# Mutating a minibinder against a PaaI family thioesterase

The target is a PaaI family thioesterase from Enterocloster.

Target sequence: MDLEAYRKNFNEQSAFLKLLGAEVTVLKEGYAEAELTVKPQLVNISRTVHGGVIFSLADSTVGAASKSYGFGSVTLEGKMNYLRPISGESQRIRAVAQSVHAGRKTGVYECRVYDGEGNLAAIGQYTMFMFEDRVAE

Starting binder: SVSLAEYRRLFAEYEALGQELLQSDNPDVRLYGAGILAALAGGDYPSRDDWRRVLEAIVKDLERDLAEEAAAAQ

Here is the predicted structure of the unmutated complex.
Amino acid sequence: MDLEAYRKNFNEQSAFLKLLGAEVTVLKEGYAEAELTVKPQLVNISRTVHGGVIFSLADSTVGAASKSYGFGSVTLEGKMNYLRPISGESQRIRAVAQSVHAGRKTGVYECRVYDGEGNLAAIGQYTMFMFEDRVAE
Amino acid sequence: SVSLAEYRRLFAEYEALGQELLQSDNPDVRLYGAGILAALAGGDYPSRDDWRRVLEAIVKDLERDLAEEAAAAQ
Repeated sequence: MDLEAYRKNFNEQSAFLKLLGAEVTVLKEGYAEAELTVKPQLVNISRTVHGGVIFSLADSTVGAASKSYGFGSVTLEGKMNYLRPISGESQRIRAVAQSVHAGRKTGVYECRVYDGEGNLAAIGQYTMFMFEDRVAE
Repeated sequence: SVSLAEYRRLFAEYEALGQELLQSDNPDVRLYGAGILAALAGGDYPSRDDWRRVLEAIVKDLERDLAEEAAAAQ
């Protein structure tokens, strides 16, 4: 699989990533990074980035990482622990997803989300259902 | 391309299949049931054609697993 071409196509084809203001910036086997530009609409009344935005960024980043093996995948479950708030004044936030277990039918991924100053703000674990997808070449 | 009417019909069929598979005594089959329902509920697809292709791929993967188990059993 040409991972760089796949990364560009993943970003181009995802209306949801465009809605978030996010893109996958790195894609390797079992690993992905994504960045999100913080917009006022993503900030809650407490002036921090909404927890659902953080979750969505992490889920999308895991989605890319899990497909890096050439398999199809969908999220079965995801959990995120929010360790510190991300200021709504942050310009960008960054997610890093990495494979923990690459099974035939399930994949387990860890995702870390960092604020604009590089502090770890959230950590999550996602269980992906994996399936053969012949057109995912 | 997949029409809206075809999409609605296929969605109902896949949902019913996913629910049926979740009731299986075979845990591997239940996993495919969960996978189908997850794909319907939260999957990210650029088009209805891609959505259909994904659901078909999941079912084909299940069919291959069942055929392999039958061949290896006994």

All structures and binding effects here were computed, and none was measured.

## 1. D65M

Asp65, in the binder's third helix, formed salt bridges with the target's Arg104 and Lys105. The D65M variant looked like neither a better nor a worse predicted binder than the starting design, which remained the running best. Methionine only grazed Lys105, while the binder's Asp28 gained a packing contact with that lysine. The lost salt bridges may have been worth little, as is common for charge pairs exposed to water.

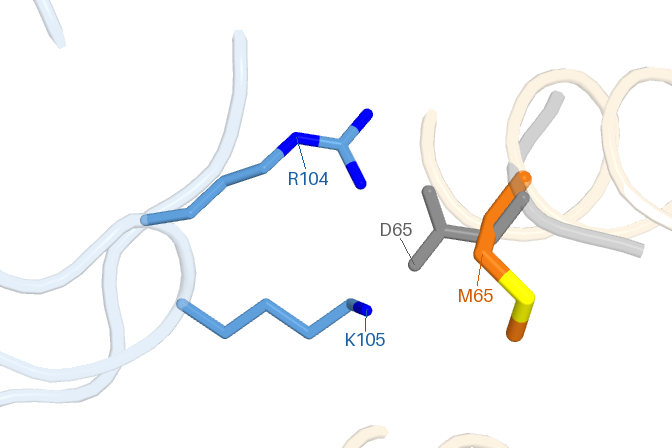
D65M beside the target's Arg104 and Lys105, with the old side chain in gray, the new one in orange and target residues in blue. These views use one predicted model apiece and draw its polar contacts as dashes; the text goes by what most predictions agree on, which may be fewer bonds.

## 2. L31H

Leu31, in the binder's second helix, rested against the target's Lys105, Thr106 and Phe129. L31H left the design a stronger binder in the prediction and became the running best. Histidine gave up Thr106 but stayed against Lys105 and Phe129, adding a hydrogen bond to the Lys105 backbone. Its ring probably suited a spot where an aromatic surface meets a polar loop, since it can both pack and hydrogen-bond.

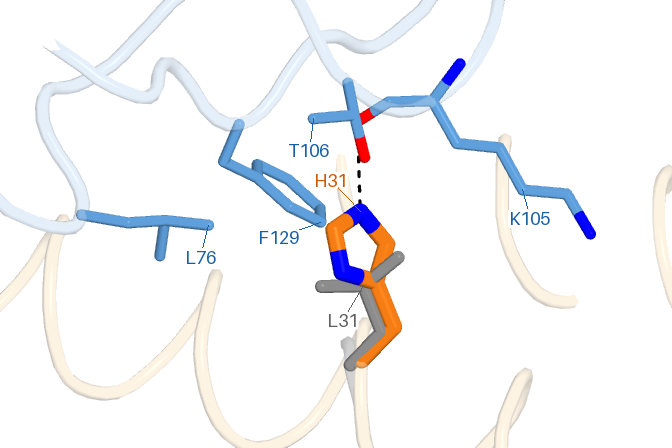
L31H with the target's Leu76, Lys105, Thr106 and Phe129.

## 3. D44P

Asp44, in the loop between the binder's second and third helices, hydrogen-bonded to the target's Ser14. D44P was predicted to be highly unfavorable for binding and was dropped. No reliable bound arrangement emerged, so there were no new contacts to inspect. Proline's side chain cannot hydrogen-bond and its ring restricts the backbone, so it may have both removed an anchor and reshaped the loop.

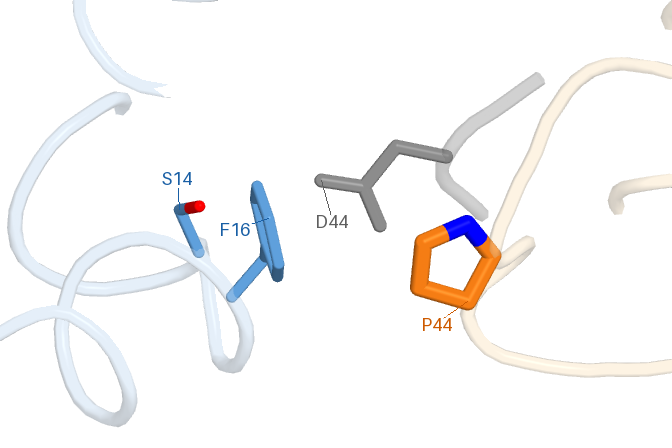
D44P with the target's Ser14 and Phe16.

## 4. A38K

Ala38, in the binder's second helix, lightly brushed the target strand carrying Val74, Thr75 and Leu76. According to the prediction, A38K made the binder much worse at holding the target, and alanine stayed. The variant could not be placed on the target with any certainty. A long, charged side chain plausibly had too little room, and too little access to water, against this largely nonpolar stretch.

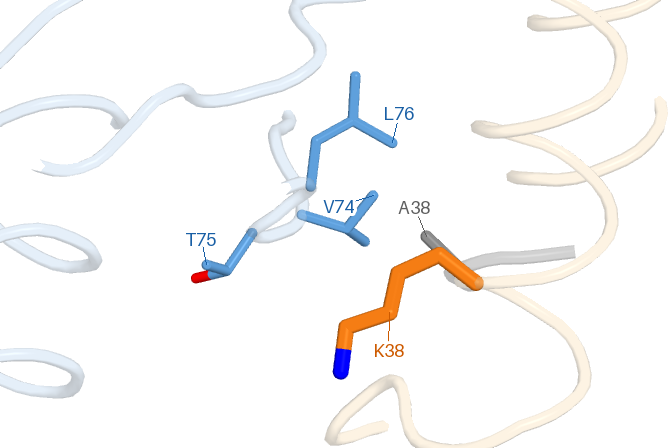
A38K with the target's Val74, Thr75 and Leu76.

## 5. Y32V

Tyr32, also in the binder's second helix, leaned on the target's Phe129. Against the running best, Y32V likely lost on predicted binding by a wide margin, and it was discarded. The modelled complex was too uncertain to interpret. Valine is much shorter than tyrosine and less comfortable in a helix, so it may have failed to reach Phe129 or weakened the helix itself.

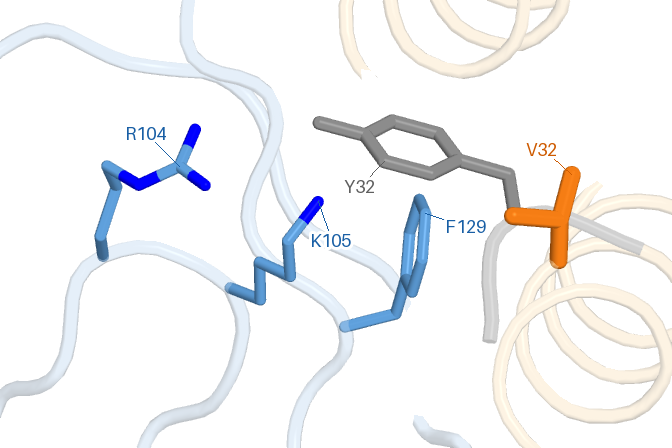
Y32V with the target's Arg104, Lys105 and Phe129.

## 6. A57M

Ala57, in the binder's third helix, sat against the target's Phe131. The A57M variant looked like a worse predicted binder than the running best and was not kept. Methionine made only glancing contact with the target's Phe131, Glu132 and Asp133, and the binder's Asp61 lost its packing on Phe131. The extra bulk probably kept the helix from settling closely onto that ring.

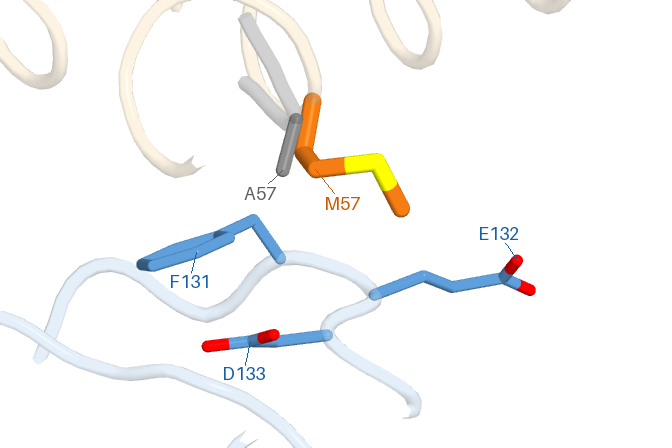
A57M with the target's Phe131, Glu132 and Asp133.

## 7. A34R+D44E

Ala34, in the binder's second helix, only just reached the target's Leu76, while the binder's loop residue Asp44 hydrogen-bonded to the target's Ser14. A34R+D44E left the design a stronger binder in the computed comparison, and both mutations joined L31H in the running best.

Arg34 now lay against Leu76. Glu44 kept the Ser14 hydrogen bond, packed against that serine, and added hydrogen bonds to the backbone of the target's Ala15 and Phe16. Its extra methylene likely brought the carboxylate within reach of the backbone NH groups at the start of a target helix, a classic site for an acidic group. The gain came despite the binder's Arg64 nearing the target's like-charged Arg104. Neither mutation was tried alone, so the credit belongs to the pair.

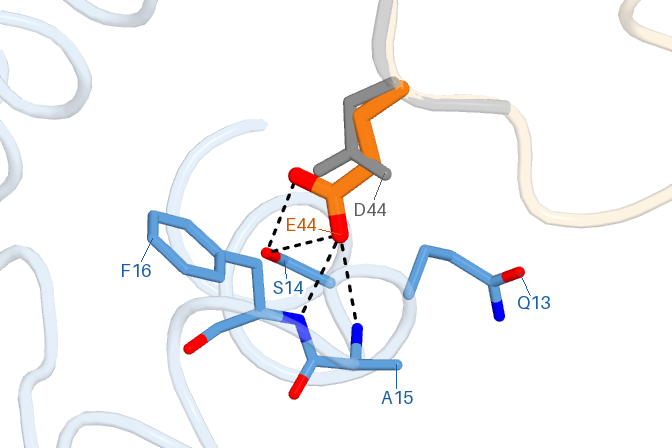
D44E with the target's Gln13, Ser14, Ala15 and Phe16.

## 8. K60E+D65E

In the binder's third helix, Lys60 had no consistent target contact, and Asp65 paired with the target's Arg104 and Lys105. K60E+D65E was computed to be strongly unfavorable for binding, and neither mutation was retained.

Glu60 skimmed the target's Arg134, Glu65 kept only the Lys105 salt bridge, and the binder's Glu68 picked up Arg104. Farther away, the binder's Ala39 came off the target's Val74, and Glu44 lost its packing on Ser14 and its bond to the Ala15 backbone. Those distant losses suggest that the whole binder shifted, though either mutation could have caused it.

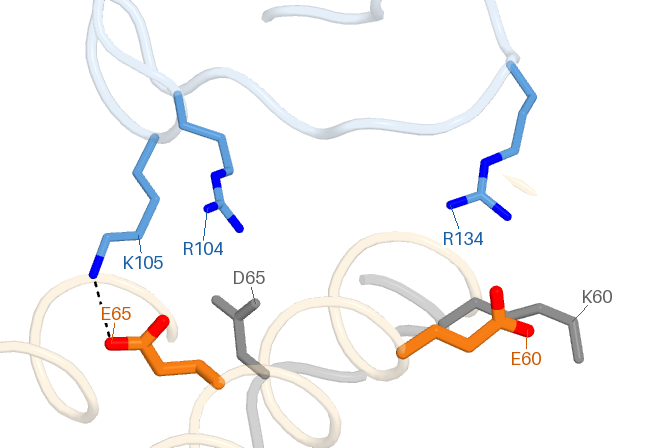
K60E+D65E with the target's Arg104, Lys105 and Arg134.

## 9. A38F

The binder's Ala38 still made only faint contact with the target's Val74, Thr75 and Leu76. According to the prediction, A38F made the binder far worse at holding the target, so it was rejected. No trustworthy complex was obtained. Since a hydrophobic ring fared as poorly as lysine had, size was the likelier problem than charge. Light contact need not mean there is a cavity to fill.

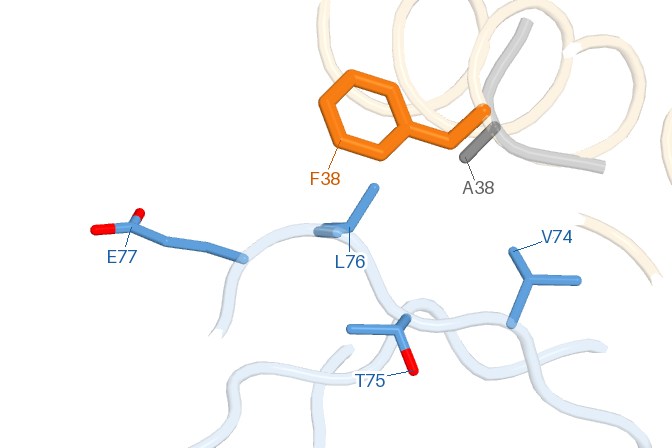
A38F with the target's Val74, Thr75, Leu76 and Glu77.

## 10. D61N

Asp61, in the binder's third helix, lay against the target's Phe131 and Glu132, with its negative charge close to that of the glutamate. Against the running best, D61N likely won on predicted binding, and it was carried forward.

Asparagine kept that packing and hydrogen-bonded to the Glu132 backbone. The binder's Ala57 and Lys60 also came to rest on the target's Asp133 and Val135, respectively, although its Asp28 lost a salt bridge with the target's Lys105. Swapping a carboxylate for an amide of nearly the same shape probably relieved repulsion and supplied a hydrogen-bond donor without disturbing the fit.

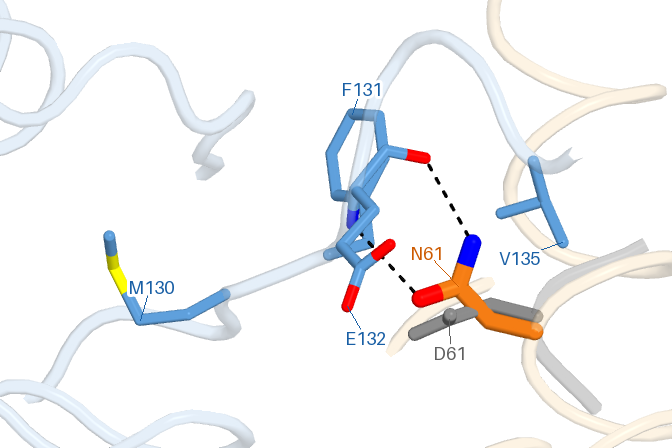
D61N with the target's Met130, Phe131, Glu132 and Val135.

## 11. A57S

The binder's Ala57 now nestled against both Phe131 and Asp133 of the target. The A57S variant looked like a much worse predicted binder than the running best and was set aside. Serine lost Phe131 and hardly met Asp133. The binder's Ala38 and Ala39 gained contact with the target's Val74 and Phe131, respectively, but its His31 stopped packing on Lys105 and its Glu44 let go of Ser14. A hydroxyl probably suited the aromatic face poorly, causing the binder to sit differently.

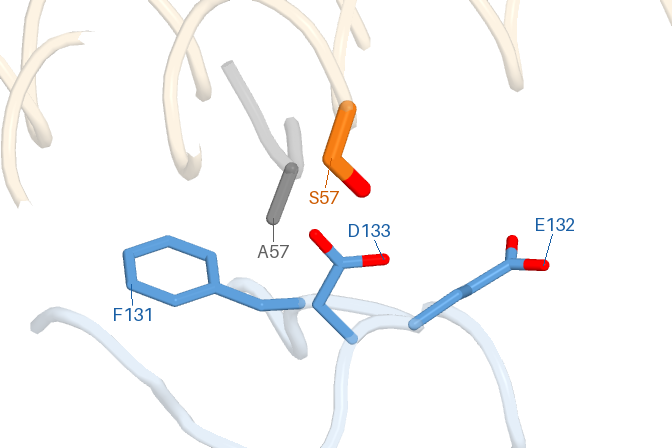
A57S with the target's Phe131, Glu132 and Asp133.

## 12. A57N

This variant also replaced the binder's Ala57, with its contacts to the target's Phe131 and Asp133. A57N left the design a weaker binder in the prediction, and alanine was kept. Asparagine merely brushed Asp133, and the binder's Ala38 and Ala39 gained the same contacts as with serine. The binder's His31 traded the target's Lys105 for a hydrogen bond to Thr106, and Glu44 lost its bond to Ser14. Together, the replacements suggest that position 57 needs to be both small and nonpolar, though the contacts do not explain why serine fared worst.

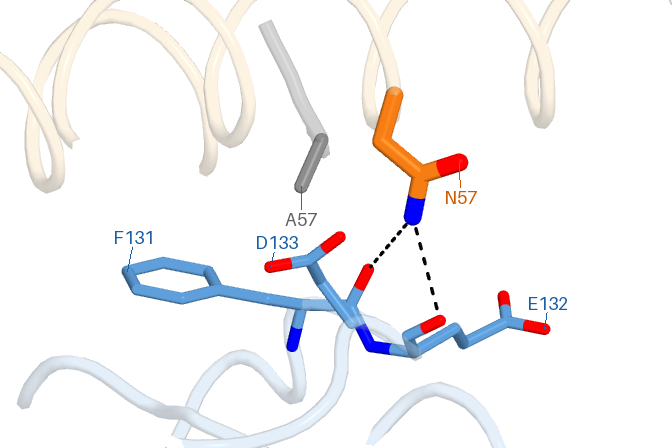
A57N with the target's Phe131, Glu132 and Asp133.

## 13. D28L+G35A

In the binder's second helix, Asp28 had only marginal contact with the target's Lys105, and Gly35 grazed the target's Val74, Leu76 and Phe129. D28L+G35A was predicted to be very unfavorable for binding and was not adopted. Its position on the target was left unresolved. Even a methyl group may have been too much at position 35, or leucine may have been ill suited beside the charged loop. The paired mutations could not distinguish these explanations.

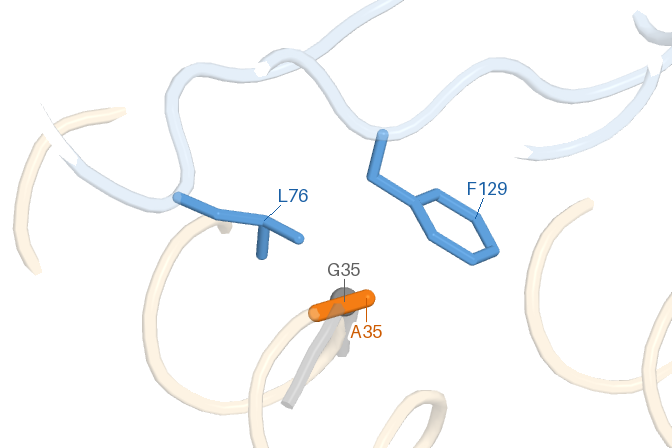
G35A with the target's Leu76 and Phe129.

## 14. K60L+N61H

The binder's Lys60 rested on the target's Val135, while its Asn61 packed against Phe131 and Glu132 and bonded to the Glu132 backbone. According to the prediction, K60L+N61H made the binder far worse at holding the target, and the running best stood. The variant yielded no dependable binding geometry. Histidine may have been too bulky for asparagine's place, and leucine removed a positive charge near an acidic loop, but neither effect was isolated.

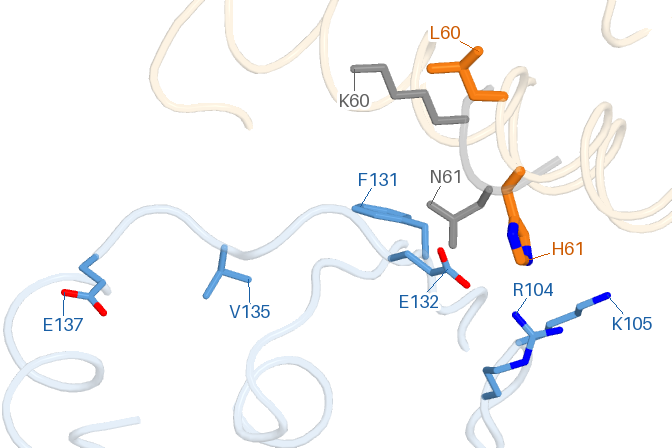
K60L+N61H with the target's Arg104, Lys105, Phe131, Glu132, Val135 and Glu137.

## 15. N61Y

Here only the binder's Asn61, seated against the target's Phe131 and Glu132, was changed. Against the running best, N61Y likely lost heavily on predicted binding, and it was dropped. Tyrosine left Phe131 to lie along Glu132 and Asp133, hydrogen-bonding to the side chain and backbone of Asp133. Meanwhile, the binder's Arg53 lost its salt bridge with Asp133, and Glu44 lost its bonds to the target's Ala15 and Phe16 backbone. The large ring apparently made its local contacts at the expense of the overall fit.

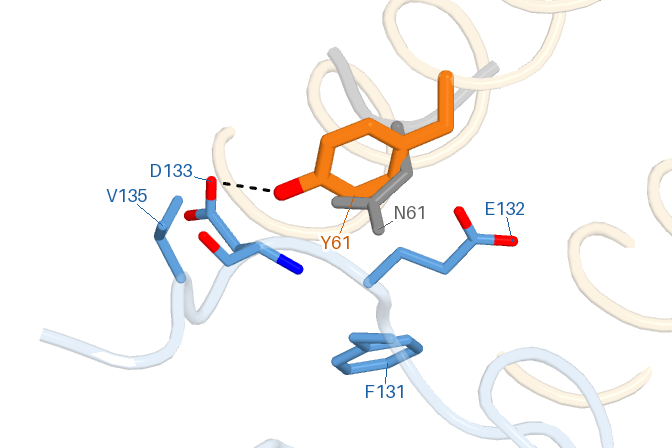
N61Y with the target's Phe131, Glu132, Asp133 and Val135.

## 16. H31Y+D65Q

The binder's His31 touched the target's Lys105 and Phe129 and bonded to the Lys105 backbone, while its Asp65 paired with Arg104 and Lys105. The H31Y+D65Q variant looked like a far worse predicted binder than the running best and was not kept.

Tyr31 added contact with the target's Leu76 and a hydrogen bond to Thr106 but lost the backbone bond, and Gln65 scarcely reached Lys105. The binder's Ala57 and Lys60 also came off the target's Phe131 and Val135. The earlier tolerance of D65M points suspicion at the bulkier tyrosine, but that was a different substitution in a different background.

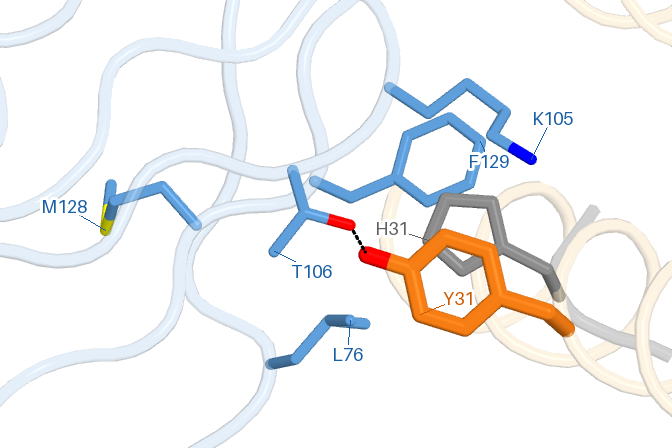
H31Y with the target's Leu76, Lys105, Thr106, Met128 and Phe129.

## The best design

The best design overall carried L31H+A34R+D44E+D61N and was predicted to bind far better than the starting design. Its interface was modelled with confidence and included a salt bridge between the binder's Arg34 and the target's Glu77.

Final binder: SVSLAEYRRLFAEYEALGQELLQSDNPDVRHYGRGILAALAGGEYPSRDDWRRVLEAIVKNLERDLAEEAAAAQ

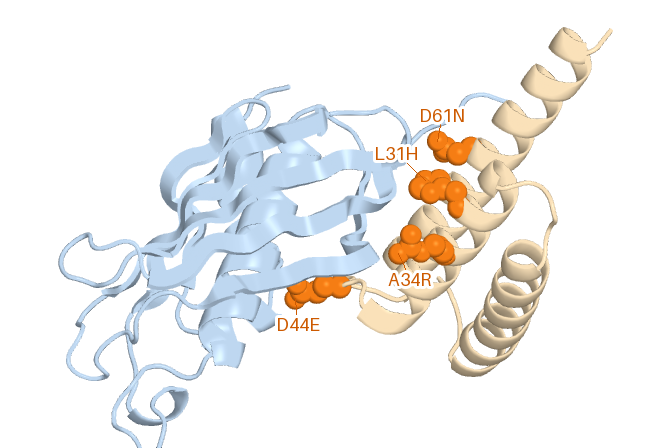
The final complex, with the target in pale blue, the binder in pale orange and the side chains that differ from the start as orange spheres.

## What this target wants

The predictions favored close nonpolar packing on the target's Phe129 and Phe131. On the binder, that meant an aromatic Tyr32, a small Ala57, and the hydrophobic Val54 and Ile58, although those last two were never varied.

Around this patch, they favored side chains that hydrogen-bond to the target's backbone: the binder's His31 to Lys105, its neutral Asn61 to Glu132, and its Glu44 to Ala15 and Phe16. Glu44 was favored together with Arg34, which reached the target's Leu76 and Glu77. The binder's Arg53, Arg64 and Asp65 supplied salt bridges to the target's Asp133, Glu132 and Arg104/Lys105, respectively, though those from Asp65 appeared dispensable in the starting design.

The predictions disfavored bulk at binder positions 38, 57 and 61, polar side chains at 57, valine at 32, proline at 44, and a negative charge at 61 beside the target's Glu132. Glycine remained the safer choice at 35, although it was only replaced as part of a pair.